# Redesigning a minibinder for a DUF721 protein

The target was a DUF721 domain-containing protein from Ilumatobacteraceae.

Target sequence: MTSQDRDPVSISESVNSVVNALFGPGGASVGGVFGQWEEVVGDQVAAHVRPIRLDGTHLVVEVDDPAWATQVEFLSSTIISRVSEVVGATIDRIEITVGRPT

Starting binder: SNEMLEELKRMKEELENGGSIEKAKEVIDKAVDEFLEKWRRNGGNDEKAIRRFRRLYESFKNADSKEAIIKALPMLILGIYLLN

Predicted starting complex, target first:
């Protein structure tokens, strides 16, 4: 048996670095939520409520103003369920930030 | 349901094209009631949250402006869409 200092951890780190460079922080799970966001919230809403980061199961969304923040807060559990249904990703918390529309 | 979702989208378009806010207020009332009925059927029972939800939409209607009503419609679209 050859001694493999190329262990699975070293290879995994190289692959993860490439994934992060190509698809941004969070990798493939981030691509799923961001890539399917319009299906999650609908085309009438996606311009007003935007996912900006996914840290494990902690989703951060940005909204246009405090009224949108109130609406998303009320619907948080419903949005979490929809993400699971559409994307297959497990989210346990939504954090809401108010940002300026661009 | 799909019927309410289409009504909300149509009302948004009508308002953007010069329509009356009074009909939109009636659509908002119907959509709020339908959303809360579905939300309760899905286990929603936080009465403080329900009061806050209704207050938000009453404040949009009471502002009595196209800008406020047009903002309320996609917020209701989100709620109905998620529970369809």
């Amino acid at each position: 048996m050859t001694s493999q200092d190329r262990d699975p951890v070293s290879i995994s780190e190289s692959v993860n670095s490439v994934v992060n460079a190509l698809f941004g922080p969070g990798g493939a799970s981030v691509g799923g939520v961001f890539g399917q966001w319009e299906e999650v919230v609908g085309d009438q809403v996606a311009a007003h409520v935007r996912p900006i980061r996914l840290d494990g199961t902690h989703l951060v969304v940005e909204v246009d103003d405090p009224a949108w923040a109130t609406q998303v807060e009320f619907l948080s559990s419903t949005i979490i369920s929809r993400v699971s249904e559409v994307v297959g990703a497990t989210i346990d918390r939504i954090e809401i930030t108010v940002g300026r529309p661009t | 349901s799909n019927e309410m979702l289409e009504e909300l989208k149509r009302m948004k378009e009508e308002l953007e094209n010069g329509g009356s806010i009074e009909k939109a207020k009636e659509v908002i009332d119907k959509a709020v009631d339908e959303f809360l009925e579905k939300w309760r059927r899905n286990g929603g029972n936080d009465e403080k949250a329900i009061r806050r939800f209704r207050r938000l939409y009453e404040s949009f209607k009471n502002a009595d402006s196209k800008e406020a009503i047009i903002k309320a419609l996609p917020m209701l679209i989100l709620g109905i869409y998620l529970l369809n």

All structures and effects on binding described here were computed, not measured.

## Y81T

As far as predicted binding went, Y81T was highly detrimental. In the binder's fourth helix, Y81 had rested against target residues E39, V41, G42 and R82, hydrogen bonding to R82 and the backbone of E39. The variant could not be placed reliably on the target, probably because threonine is too short to reach those partners.

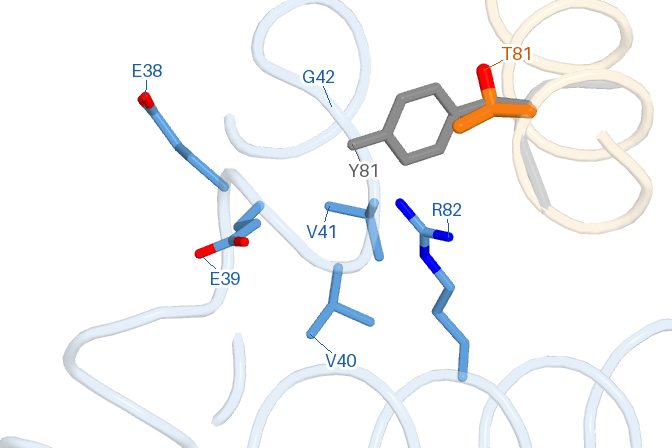
Y81T near target E39, V41, G42 and R82, with the old side chain gray, the new one orange and target residues blue. Throughout, dashed lines are the polar contacts of just the one model drawn; the description keeps to bonds found in a majority of the models.

## Y81S

Once Y81S was made, the binder was expected to grip the target far more loosely than the parent, still the starting design. Its position was again uncertain. Serine has a hydroxyl too, but holds it close to the backbone, which suggests that tyrosine's reach and bulk mattered.

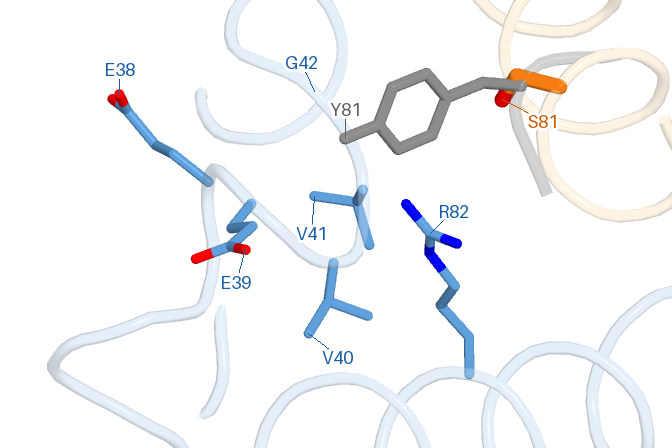
Y81S beside target E39, V41, G42 and R82.

## I80F

Our model suggested that I80F enhanced recognition of the target. Neither side chain at this fourth-helix position touched the target consistently, although binder L56 gained a contact with target A67. The larger ring may have adjusted the binder's own packing, but the contacts offered no direct explanation. This variant became the parent.

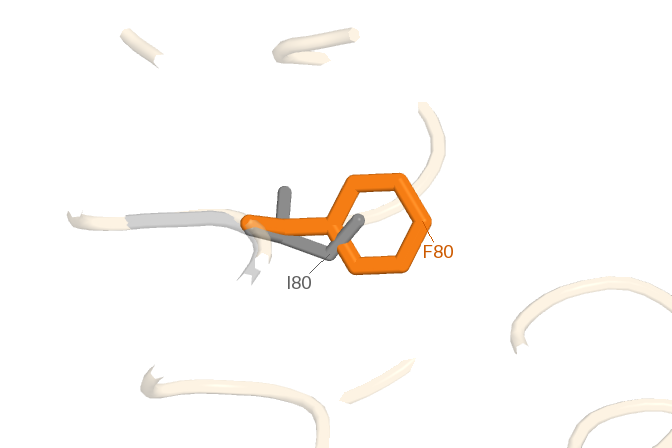
I80F, with no target residue close enough to draw.

## M75L

M75L appeared to impair predicted binding severely. In the fourth helix, M75 had nestled against target A67, W68 and Q71, with a backbone hydrogen bond to Q71. The leucine variant had no dependable placement. Both residues are hydrophobic, so the site may need methionine's slender, flexible shape.

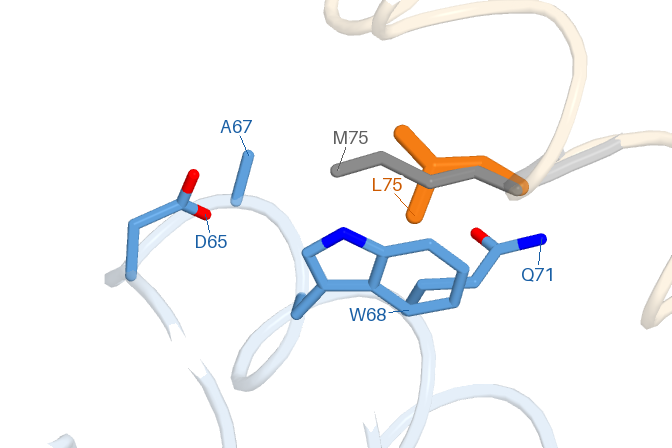
M75L among target D65, A67, W68 and Q71.

## Y57F

For modelled binding, Y57F was beneficial. Y57, in the binder's third helix, had hydrogen bonded to target Q71, whereas phenylalanine only grazed that residue. Burying a hydroxyl means stripping away its water, and this bond may not have repaid the cost. The replacement joined I80F in the parent.

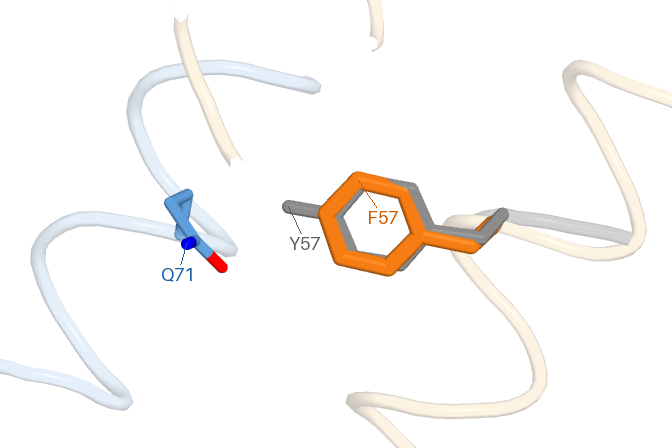
Y57F next to target Q71.

## M75L on the updated parent

With M75L made again, now alongside F57, the predicted grip was much looser than the parent's. Methionine's contacts with target A67, W68 and Q71 once more gave way to an uncertain arrangement, consistent with a poor fit for a branched side chain.

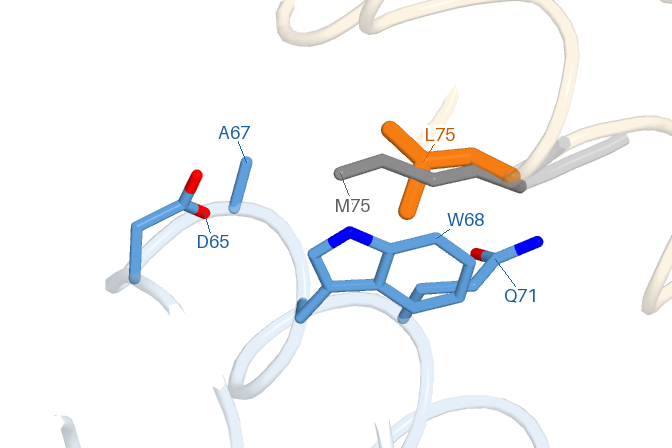
M75L near target A67, W68 and Q71.

## M75Y

The model indicated that M75Y greatly hindered recognition, and it found no convincing way to seat the variant. A rigid aromatic ring, like leucine's fork, probably could not follow the surface that methionine had traced across target A67, W68 and Q71. The parent kept M75.

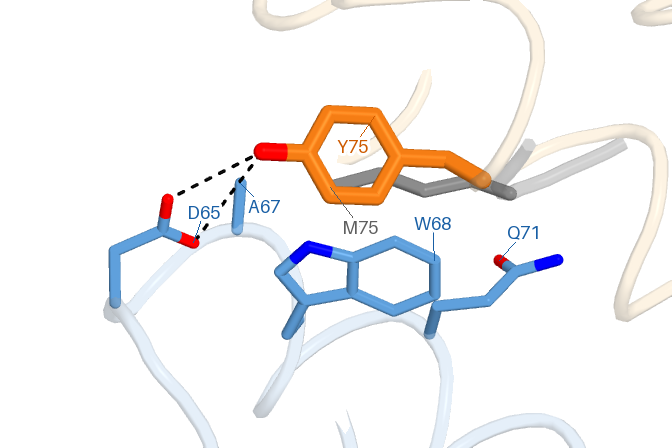
M75Y among target D65, A67, W68 and Q71.

## N2S

N2S appeared to have essentially no effect on predicted binding. Neither residue, in the loop at the binder's N-terminus, made lasting contact with the target. A salt bridge between binder R52 and target E73 disappeared at no evident cost. The replacement was not kept.

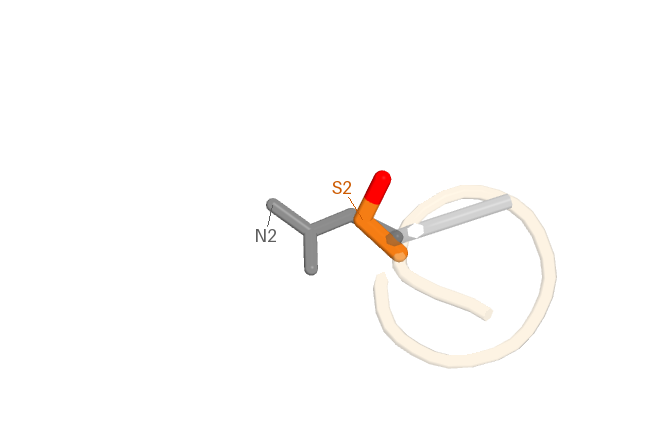
N2S, with no target residue near enough to show.

## L83G

Where computed binding was concerned, L83G was detrimental. L83, in the loop following the fourth helix, had brushed target T78, and glycine lost that contact. So light a touch may not be the whole explanation, since glycine's flexibility could also have loosened the helix end. L83 stayed.

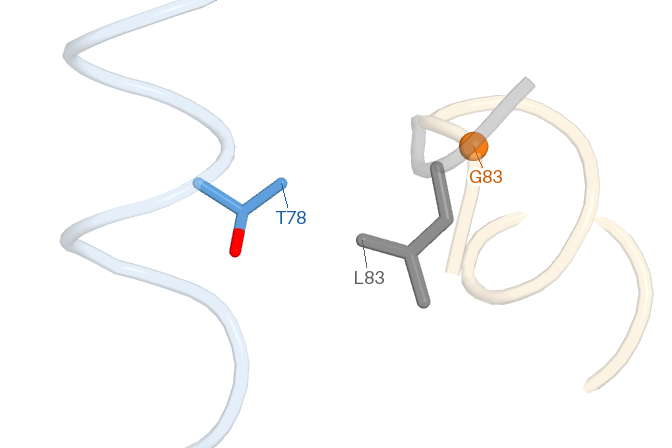
L83G beside target T78.

## Y81F

After Y81F, the binder was predicted to hold the target far more loosely than the parent did. The ring still met target V41, G42 and R82, but lost contact with E39 and V40, along with both hydrogen bonds. Binder F53 also lost touch with target Q71. Together with the threonine and serine variants, this suggested that the site needed both ring and hydroxyl.

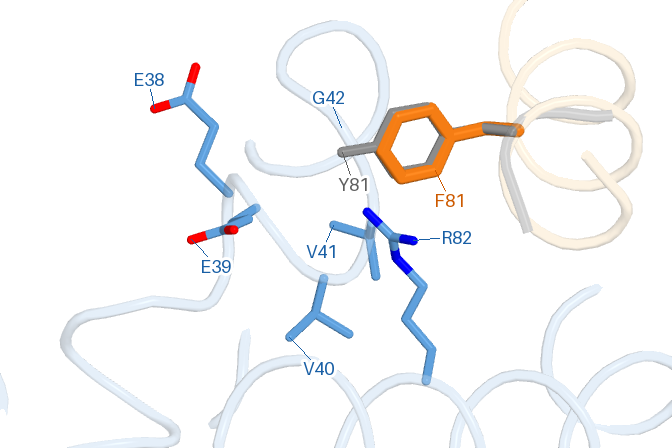
Y81F near target E39, V40, V41, G42 and R82.

## K71E

Our model suggested that K71E strongly hindered recognition. K71, in the binder's fourth helix, had formed a salt bridge with target D65. Glutamate put a negative charge beside that aspartate, presumably turning attraction into repulsion. The lysine was retained.

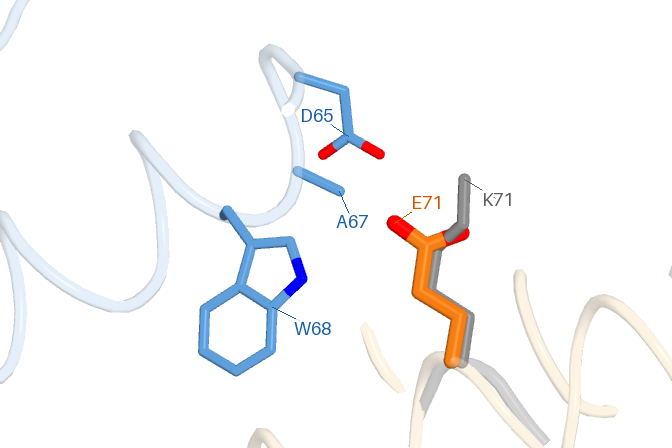
K71E with target D65, A67 and W68.

## L82F

L82F appeared to weaken modelled binding sharply. At the end of the fourth helix, L82 had fitted against target L75, T78, I79 and R82. The variant could not be positioned with confidence, perhaps because this largely hydrophobic patch had room for leucine but not for a broad, flat ring.

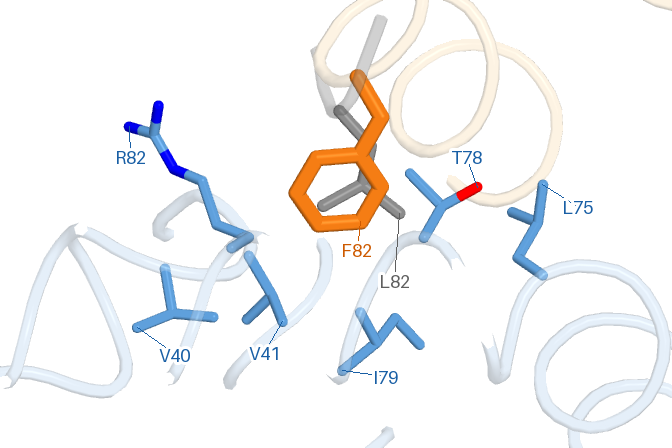
L82F among target L75, T78, I79 and R82.

## F57D

In terms of predicted binding, F57D was very detrimental. Aspartate lost phenylalanine's light contact with target Q71. Binder L56 and F60 also parted from target A67, and the bridge from binder R52 to target E73 was gone. The ring may have supported its third-helix neighbours in a way that a small, charged residue could not. F57 remained.

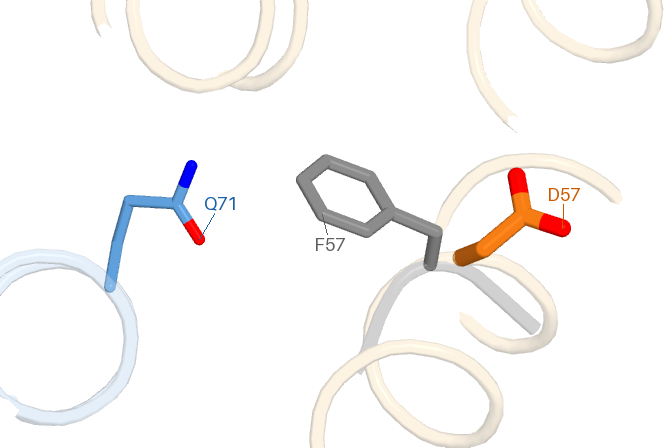
F57D next to target Q71.

## F53Q

Once F53Q was made, the binder was expected to grip the target more tightly than the parent. In the third helix, F53 had leaned on target Q71 and F74. Glutamine kept the F74 contact and hydrogen bonded to Q71, plausibly a better match for that polar side chain.

The binder's second helix also engaged further: F35 reached target Q71, L36 met F74, and W39 hydrogen bonded to the backbone of F74. Removing the ring may have let these surfaces settle together, although the R52 bridge to target E73 was lost. This variant became the parent.

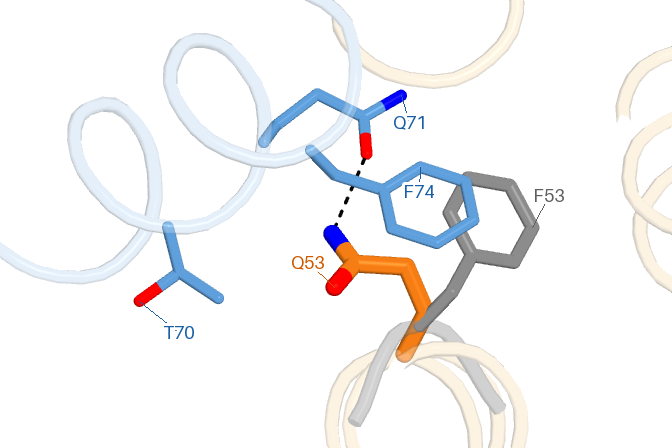
F53Q near target T70, Q71 and F74.

## L82F with Q53 in place

The model suggested that L82F greatly hindered recognition in this parent too. This time the ring could be placed. It touched target V40, V41, T78, I79 and R82, with a backbone hydrogen bond to R82, but had left target L75.

Binder Y81 gained contact with target V40, and binder L83 with target L75. However, binder L78 lost target V41, while Y81 lost its packing against E39 and its hydrogen bond to R82. The extra bulk seemed to displace important neighbours, and L82 stayed.

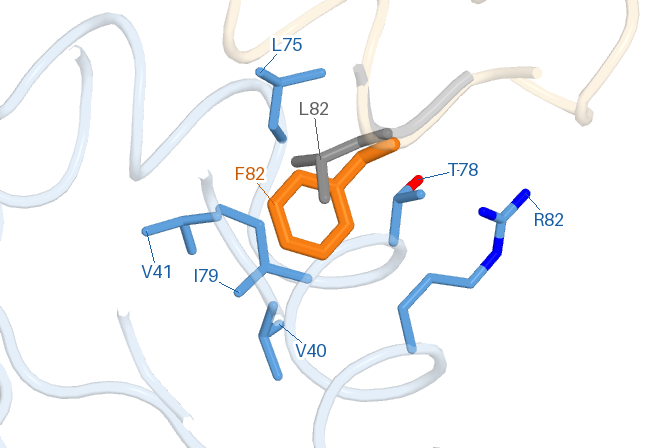
L82F among target V40, V41, L75, T78, I79 and R82.

## K9Y

K9Y appeared to leave predicted binding about the same. In the binder's first helix, lysine had lain against target Q44. Tyrosine preserved that contact and added a hydrogen bond to target D43, which may have been worth little in competition with water. It was not carried forward.

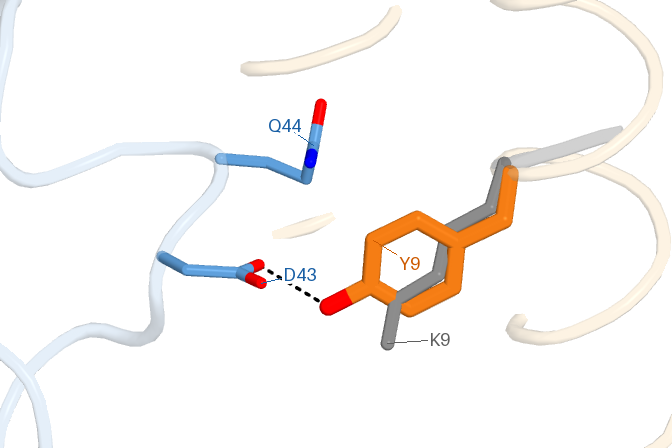
K9Y beside target D43 and Q44.

## The resulting design

The best design combined I80F, Y57F and F53Q. Its interface was modelled with confidence, and its predicted binding was far better than that of the starting design.

Final binder: SNEMLEELKRMKEELENGGSIEKAKEVIDKAVDEFLEKWRRNGGNDEKAIRRQRRLFESFKNADSKEAIIKALPMLILGFYLLN

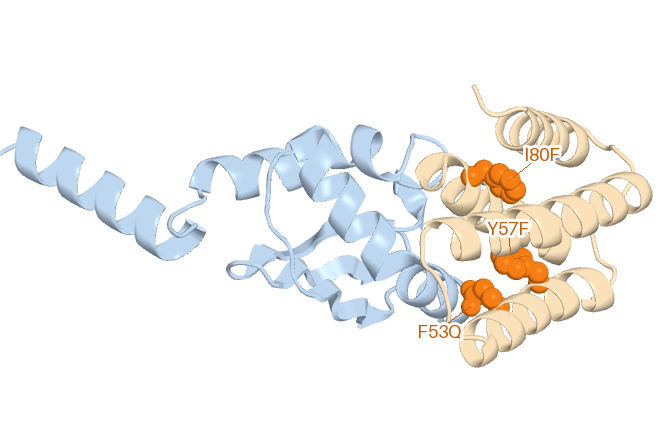
The final complex, with the target pale blue, the binder pale orange and the side chains that differ from the start as orange spheres.

## What the target wants

The predictions favored a fourth helix carrying four well-matched side chains: positive K71 opposite target D65, flexible M75 against A67, W68 and Q71, Y81 with its ring and hydroxyl at E39 and R82, and compact, hydrophobic L82 against L75, T78 and I79. Binder P74, I77 and L78 extended this surface, and F35, L36 and W39 gathered around target F74, though none of these six was varied.

Near target Q71, the model preferred a hydrogen-bonding glutamine at binder position 53 and a nonpolar phenylalanine at 57. It also favored phenylalanine at 80, apparently indirectly, and was indifferent to the replacements at 2 and 9.

The changes to avoid, according to the predictions, were negative charge at 57 or 71, branching or a ring at 75, a shorter or hydroxyl-free side chain at 81, aromatic bulk at 82 and glycine at 83.